# Reading a nanobody interface on TnpV, one mutation at a time

The target is the TnpV protein from Christensenellaceae; the sequence used here may be only one domain of it. The binder is a nanobody, a single antibody domain of 125 residues. Every structure and every outcome below comes from a structure prediction model, and none has been tested at the bench.

Target sequence: MSRIKINESKIGRYGRMRLVFIKEHRKDLYTELLFSGSLEDYLCELNKEVLDRIWEYTCQIAKEQGIDEELKAHDQMAWVGTMNAIKAQAEEVILNEIIRE

Starting design: DVQLVESGGGLVNPGGSLRLSCAASGRTLSDYAVGWFRQAPGKEREFVVAILWDGSTTDAVSLEGRFTISRDNAKNTVYLQINSLRPEDTAVYYCASGHPPFPPWAADPDNWIYWGQGTLVTVSS

Computed backbone of the complex, before any changes:
Amino acid sequence: MSRIKINESKIGRYGRMRLVFIKEHRKDLYTELLFSGSLEDYLCELNKEVLDRIWEYTCQIAKEQGIDEELKAHDQMAWVGTMNAIKAQAEEVILNEIIRE
Amino acid sequence: DVQLVESGGGLVNPGGSLRLSCAASGRTLSDYAVGWFRQAPGKEREFVVAILWDGSTTDAVSLEGRFTISRDNAKNTVYLQINSLRPEDTAVYYCASGHPPFPPWAADPDNWIYWGQGTLVTVSS
Repeated sequence: MSRIKINESKIGRYGRMRLVFIKEHRKDLYTELLFSGSLEDYLCELNKEVLDRIWEYTCQIAKEQGIDEELKAHDQMAWVGTMNAIKAQAEEVILNEIIRE
Repeated sequence: DVQLVESGGGLVNPGGSLRLSCAASGRTLSDYAVGWFRQAPGKEREFVVAILWDGSTTDAVSLEGRFTISRDNAKNTVYLQINSLRPEDTAVYYCASGHPPFPPWAADPDNWIYWGQGTLVTVSS
């Protein structure tokens, strides 16, 4: 069981995070996916879902905060910092909803 | 799902030019950002250039503008034009697509969703 090789580049950052989580905290799910041969595909699809959700939330939060192209043109460092903070906020929400359940 | 197929790689002389293609199926590339990465032997995947759905582009500063991306929506294909080829450009070149990442995030391969299999470019010494 522990000898299965997963292509860690293919499953992405969030696939790797999910793999660690289910091996530790959801052994039932891990075992089911392993025996059905679906583990890599599951992690790839989950990684895509997480990326989609983070992008959606990042865009929503940026719109709510009024972040626009004028800030980017006027103060690129402030814009980068704000967008990074927004992405981190969105990421934490999505990690809790999808990865850590 | 988007499926990406790169083509156009091969052996070229220094100073030459090469045009790579990335053809997509499954979905229209105009709904996604498209980028090119490359990976030389023993190195990490390196960002080259990207084009967003609105046609704006961003590239790696270190490549000195020798790499140009373009899109043909009628053929659902993105191109990478490589000029003034150098031996250090030898690498496997990958096409990637994803949601429109901000330019600060484009350089991180983990921010891209779909990847092609790669096409090898070899620049003779």

Residues are numbered sequentially along each chain, not by an antibody scheme. In the model, the starting design sits on a largely helical face of the target and reaches it through its third loop, CDR3. Near the start of that loop, binder H99 packs against target W55. In the middle, F102, P104 and W105 cover a patch made of T58, W79, M83 and K87, and W105 also hydrogen-bonds to N84. Farther along, D108 and D110 form salt bridges with the target's arginines, D108 with R13 and D110 with both R13 and R16. Near the loop's end, I113 rests on K48 and L51. The site therefore mixes greasy, aromatic and positively charged surface.

Each mutant below is built on the working design, meaning the best one so far, and is judged against it.

## 1. F102→Y

Engineered into the working design, the F102→Y mutation is predicted to preserve binding to the target, with no clear difference either way. The working design stays as it was. Binder F102 packs on target T58, W79 and M83, while Y102 keeps only W79. W105 also loses its packing on T58. Tyrosine is still a large aromatic, which may be why the thinner contacts cost so little.

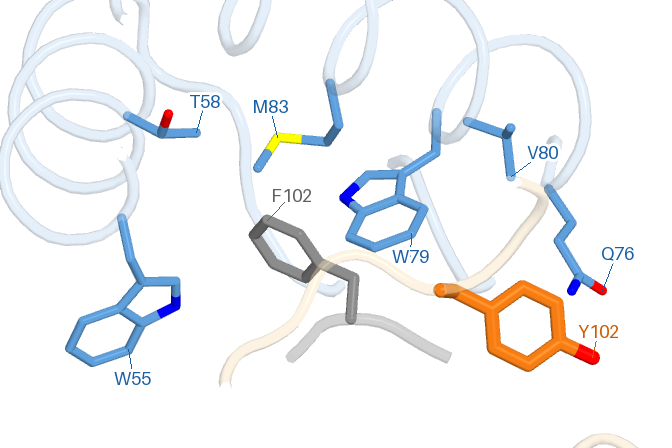
F102→Y in close-up, with the old side chain in gray, the new one in orange and target residues, including W55, T58, W79 and M83, in blue. Only one of the repeated predictions is pictured each time, with dashes for its possible hydrogen bonds; the text counts only contacts that most of the models share.

## 2. W53→R and W112→A

On the matter of W53→R with W112→A, predicted binding suffers, and the working design is kept. W53, in the second loop (CDR2), has no lasting contact with the target, and W112 in CDR3 only grazes target L51. The model does not place this mutant reliably, so its new contacts cannot be read. The old contacts are too slight to explain the loss, and the two changes cannot be separated.

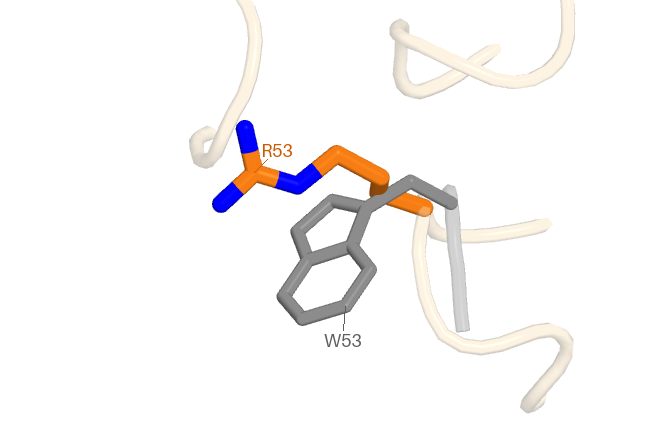
W53→R in close-up, with the mutant laid onto the earlier design's pose and no target residue near enough to be drawn.

## 3. P104→R, D110→T and I113→W

For the trio P104→R, D110→T and I113→W, the predicted binding outlook is negative, and the working design does not change. The three original residues all do visible work: P104 packs on target W79, D110 pairs with R13 and R16, and I113 covers K48 and L51. The mutant has no dependable modelled pose to compare. One plausible factor is charge, since threonine cannot form the salt bridges that aspartate makes, but the trio hides each mutation's share.

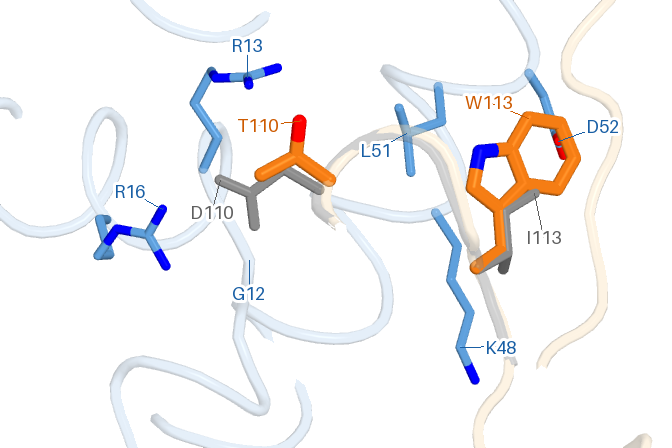
I113→W and D110→T in close-up, with the mutant laid onto the earlier design's pose, near target R13, R16, K48, L51 and D52.

## 4. H99→R and I113→Y

In the H99→R, I113→Y mutant, the binder's predicted hold on the target is stronger, so this becomes the working design. R99 packs on target W55, just as H99 did. Y113 keeps I113's contacts with K48 and L51, then adds packing on W55 and a hydrogen bond to D52. Nearby, binder N111 also comes to pack on W55, while D108 loses its salt bridge with R13. Tyrosine is both aromatic and polar, which probably suits a spot where W55 and D52 lie close together, though the pair was tested only as a pair.

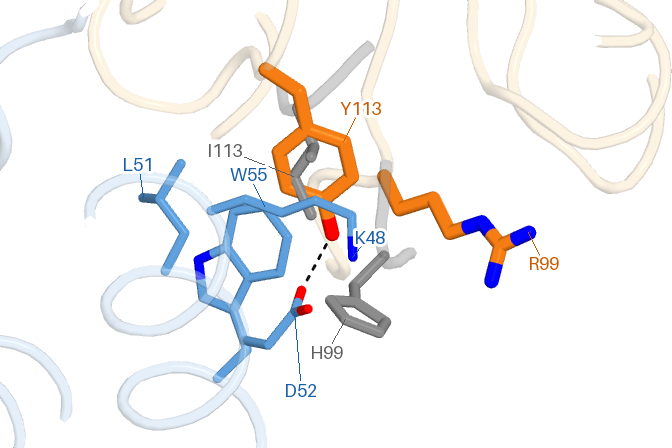
I113→Y and H99→R in close-up, near target K48, L51, D52 and W55.

## 5. P100→M, P101→W and W112→F

Engineered into the working design, the P100→M, P101→W and W112→F mutations are predicted to tighten binding to the target by a large margin. All three are carried forward. P100 only brushed target W55, whereas M100 packs on it. P101 packed on W55 alone; W101 reaches W55, T58, C59 and M83, with hydrogen bonds to T58 and to the backbone of W55. F112 has no lasting target contact. Elsewhere, F102 and P104 both gain V80 and D108 regains its salt bridge with R13, while Y113 gives up W55. Larger nonpolar side chains may suit this greasy patch, but the trio does not show which change matters.

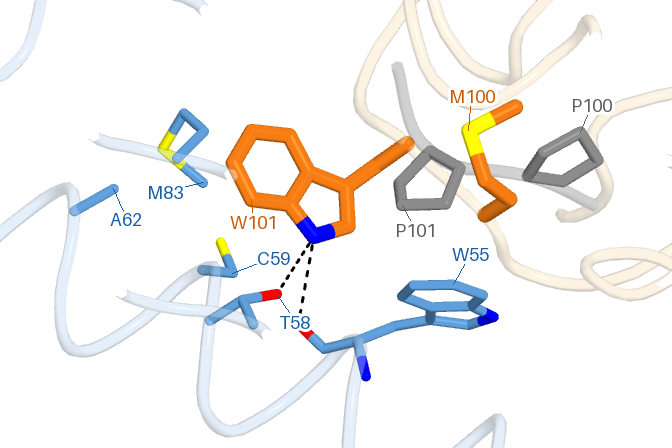
P101→W and P100→M in close-up, near target W55, T58, C59, A62 and M83.

## 6. F102→N and D110→E

On the matter of F102→N with D110→E, predicted binding suffers badly, and the working design stands. F102 packs on target W79, V80 and M83; N102 swaps all of that for one hydrogen bond to N84. E110 keeps the salt bridge with R16 and hydrogen-bonds to the backbone of R13, but loses the salt bridge with R13. M100 and W105 also let go of W55, and P104 of V80. A small polar side chain is probably a poor replacement for an aromatic one on this greasy surface, although the glutamate may share the blame.

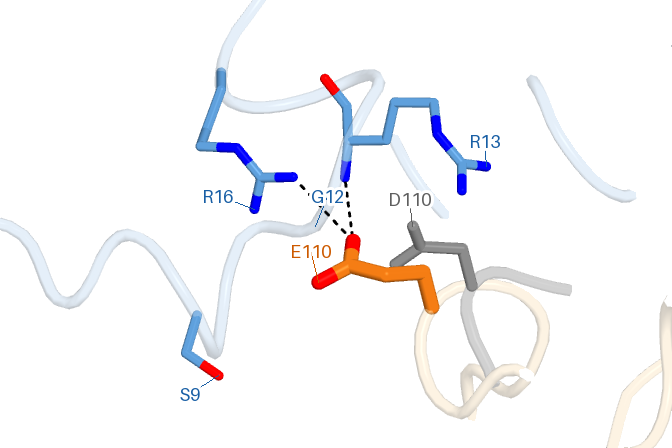
D110→E in close-up, near target S9, G12, R13 and R16.

## 7. P104→V

For P104→V, the predicted binding outlook is strongly negative, and the working design is retained. P104 packs on target W79 and V80, while V104 has no stable contact with the target at all. M100, W105 and N111 also come away from W55, although R99 now packs there. Valine is nonpolar too, so lost greasiness is an unlikely cause. Proline's rigid ring may help hold the loop in place.

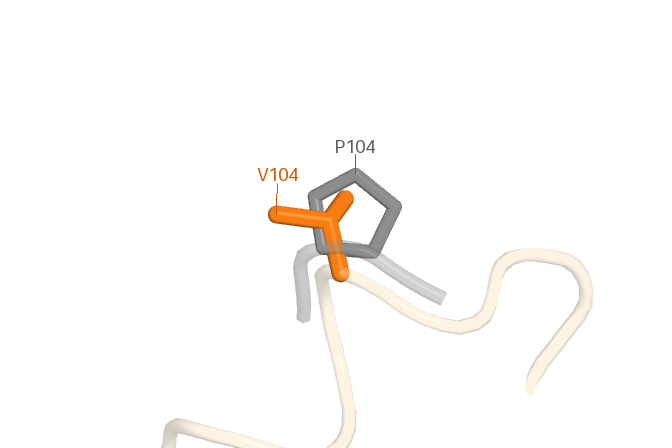
P104→V in close-up, with the old binder laid onto the new pose and no target residue near enough to be drawn.

## 8. Y113→H

In the Y113→H mutant, the binder's predicted hold on the target is weaker, so the working design remains. H113 preserves much of what Y113 did, packing on target K48 and L51 and hydrogen-bonding to D52, but its packing on D52 is gone. Other parts shift: D1 forms a salt bridge with K48, R99 packs on W55 and W101 on A62, while M100 and W105 leave W55 and P104 leaves V80. Histidine's smaller ring may fill the spot less well.

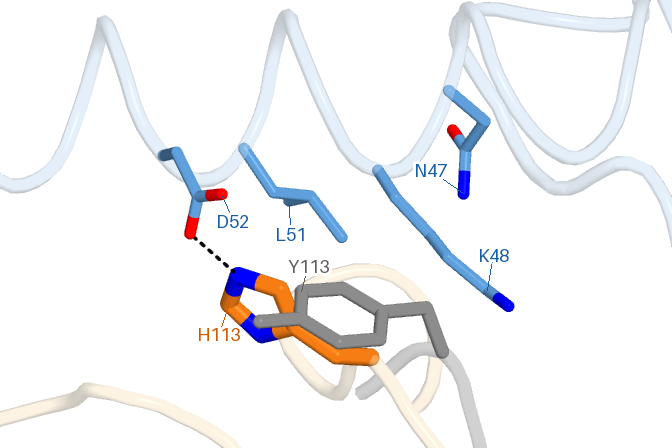
Y113→H in close-up, near target N47, K48, L51 and D52.

## 9. D110→F

Engineered into the working design, the D110→F mutation is predicted to loosen binding to the target severely, and it is not kept. D110 packs on target R13 and forms salt bridges with R13 and R16. The model gives no trustworthy placement for the phenylalanine version. Because only this residue changes, the loss can be tied to it: a neutral ring cannot offer the negative charge that two arginines are likely to favor.

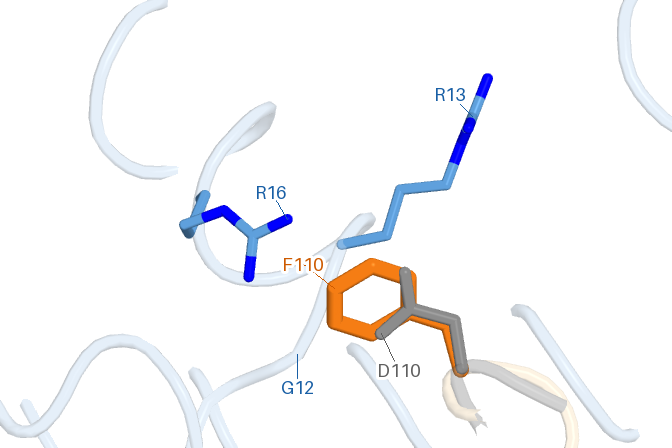
D110→F in close-up, near target G12, R13 and R16.

## 10. W105→D

On the matter of W105→D, predicted binding suffers, and the working design holds its place. W105 packs on target W55, T58, M83 and K87 and hydrogen-bonds to N84. D105 replaces all this with a single salt bridge to K87. The binder's D54 gains a salt bridge with K72, R99 packs on W55 and W101 on W79, but M100 loses W55, P104 loses V80 and D110 loses its salt bridge with R13. The new charge pair makes sense by itself, yet it probably cannot repay the lost aromatic surface.

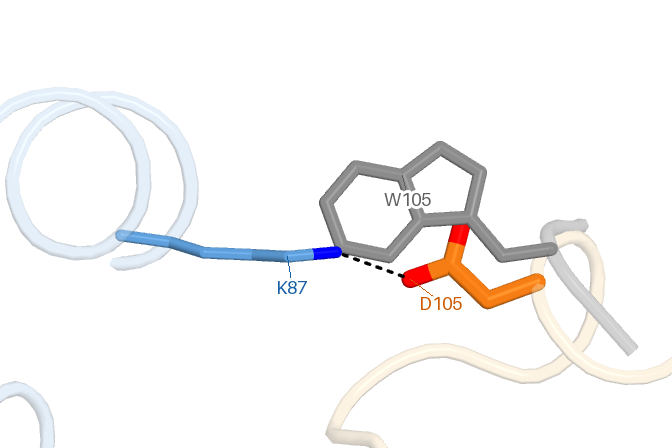
W105→D in close-up, with the old binder laid onto the new pose, near target K87.

## 11. R99→M and D108→A

For R99→M with D108→A, the predicted binding outlook is strongly negative, and neither mutation is adopted. In the working design R99 makes only light contact with target D52 and W55, while D108 holds a salt bridge with R13. The mutant's pose is too uncertain to interpret. Both mutations remove a charge, and alanine cannot pair with R13, which may contribute. The two effects remain tangled.

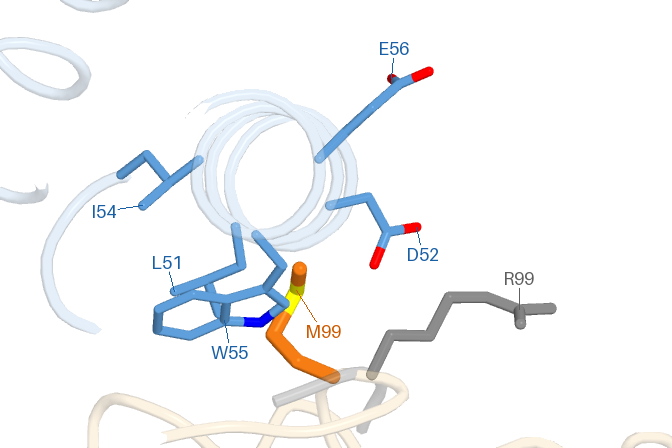
R99→M in close-up, with the mutant laid onto the earlier design's pose, near target L51, D52, W55 and E56.

## 12. M100→P, W101→G and W105→F

In the M100→P, W101→G, W105→F mutant, the binder's predicted hold on the target is far weaker, and the working design is unchanged. P100 has no steady contact, and G101 scarcely reaches target W55. F105 still packs on W55, M83 and K87, but loses T58 and the hydrogen bond to N84. F102 trades V80 for W55, and D108 and D110 both lose their salt bridges with R13. Phenylalanine cannot make tryptophan's side-chain hydrogen bond, which may be part of the cost; the trio does not show how large a part.

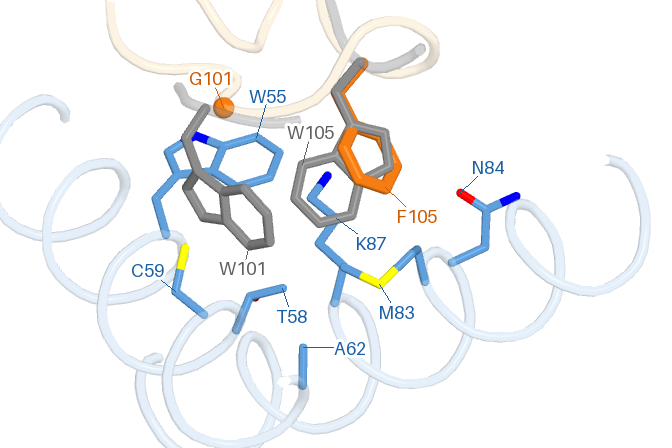
W105→F and W101→G in close-up, near target W55, T58, M83, N84 and K87.

## 13. R99→G, F102→W and Y113→L

Engineered into the working design, the R99→G, F102→W and Y113→L mutations are predicted to loosen binding to the target greatly, so the working design carries on. They replace R99's light touch on target D52 and W55, F102's packing on W79, V80 and M83, and Y113's grip on K48, L51 and D52. No reliable pose shows what takes their place. Leucine cannot hydrogen-bond to D52 through its side chain, a likely handicap, but three changes at once prevent a firm verdict on any of them.

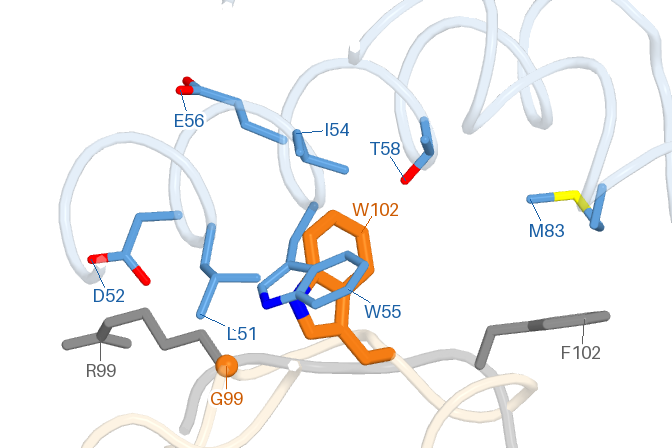
F102→W and R99→G in close-up, with the mutant laid onto the earlier design's pose, near target D52, W55, T58 and M83.

## 14. W105→Y and Y113→K

On the matter of W105→Y with Y113→K, predicted binding suffers heavily, and the working design is left alone. Y105 keeps the hydrogen bond to target N84 and packs on N84 and K87, but loses W55, T58 and M83. K113 packs on K48 and D52 and forms a salt bridge with D52, giving up L51. D54 gains a salt bridge with K72 and R99 packs on W55, while M100 leaves W55, P104 leaves V80 and D110 loses its salt bridge with R13. Putting a lysine beside the target's K48 may add repulsion, though W105→Y could matter as much.

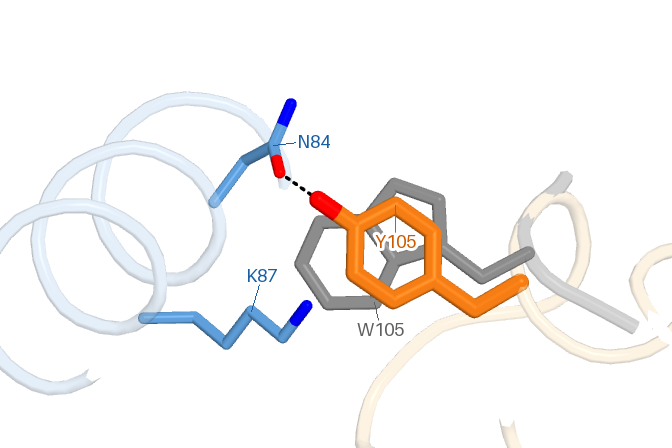
W105→Y in close-up, with the old binder laid onto the new pose, near target N84 and K87.

## 15. W101→S

For W101→S, the predicted binding outlook is positive, and S101 enters the working design. W101 packs on target W55, T58, C59 and M83 and makes hydrogen bonds to T58 and to the backbone of W55; S101 keeps only packing on W55. Its neighbors pick up some contacts: R99 packs on D52 and its backbone hydrogen-bonds to W55, and F102 packs on W55. F102 loses V80, and N111 loses W55. The contacts alone do not explain the gain. Perhaps the smaller side chain lets the neighbors settle better.

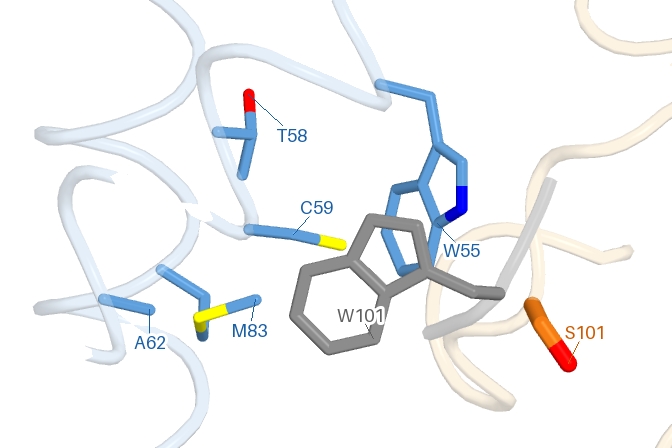
W101→S in close-up, near target W55, T58, C59, A62 and M83.

## 16. R99→H, M100→P and Y113→Q

In the R99→H, M100→P, Y113→Q mutant, the binder's predicted hold on the target is far weaker, and the working design stays in place. Many contacts survive. H99 packs on target D52 and W55 and hydrogen-bonds to D52, P100 packs on W55, and Q113 packs on K48 and L51 with hydrogen bonds to D52 and the backbone of K48. The crowding of D1 against like-charged E45 even disappears. Against that, S101 loses W55 and P104 loses W79. Glutamine keeps tyrosine's polarity but not its aromatic ring, a possible weakness, though the contacts do not account for so large a drop.

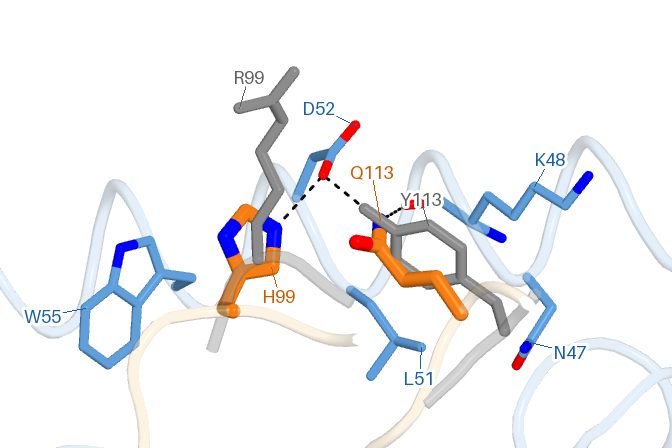
Y113→Q and R99→H in close-up, near target K48, L51, D52 and W55.

## 17. Y113→I

Engineered into the working design, the Y113→I mutation is predicted to loosen binding to the target by a wide margin, and Y113 is kept. I113 still packs on target K48 and L51, but the packing on D52 and the hydrogen bond to it vanish. R99 gains packing on W55 and a salt bridge with E56, and F102 gains V80, while P104 loses W79. This mutation stands alone, so the loss belongs to position 113, probably because isoleucine's side chain has no polar group to offer D52.

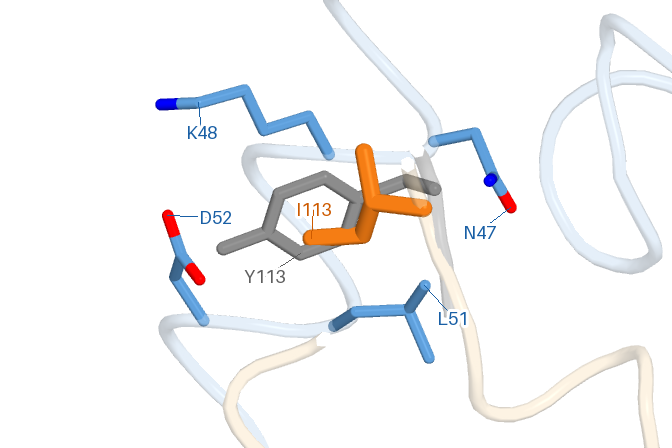
Y113→I in close-up, near target N47, K48, L51 and D52.

## The design that emerges

The best design overall is the one reached with W101→S. Relative to the start it carries H99→R, P100→M, P101→S, W112→F and I113→Y, and it is predicted to bind far better than the starting design. The model is confident in its interface, although binder D1 still sits near the like-charged target E45.

Final design: DVQLVESGGGLVNPGGSLRLSCAASGRTLSDYAVGWFRQAPGKEREFVVAILWDGSTTDAVSLEGRFTISRDNAKNTVYLQINSLRPEDTAVYYCASGRMSFPPWAADPDNFYYWGQGTLVTVSS

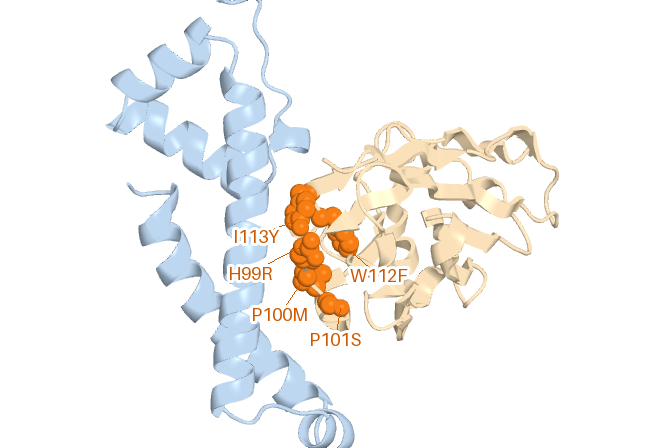
The whole final complex, with the target in pale blue, the binder in pale orange and the side chains that differ from the start as orange spheres.

## What this target wants from a binder

The predictions favor a CDR3 that matches each part of the surface with its own chemistry. Position 113 gives the clearest lesson. Facing target K48, L51 and D52, it favors tyrosine, which is aromatic and can also hydrogen-bond. Histidine and isoleucine each do worse alone, and leucine, lysine and glutamine appear only in combinations that fail.

Around W55, T58, W79, V80 and M83, the predictions favor broad nonpolar side chains. Position 102 accepts phenylalanine or tyrosine about equally; asparagine and tryptophan there are doubtful, having been tried only alongside other changes. Position 105 favors tryptophan over aspartate, while phenylalanine and tyrosine remain unproven for the same reason. Position 104 favors proline, since even nonpolar valine is costly.

Beside R13 and R16, position 110 should stay negative. Aspartate clearly beats phenylalanine, and the mutants carrying glutamate or threonine also lose ground, though not necessarily because of them. D108 may help at R13, but it was never tested by itself.

Bigger is not always better: at position 101, serine is favored over a tryptophan that makes more contacts. R99 and M100 belong to the best design, yet their individual worth is unsettled. The safest course is to keep Y113, P104, W105 and D110, avoid trading aromatic surface for a lone polar or charged contact, and change one position at a time when the cause matters.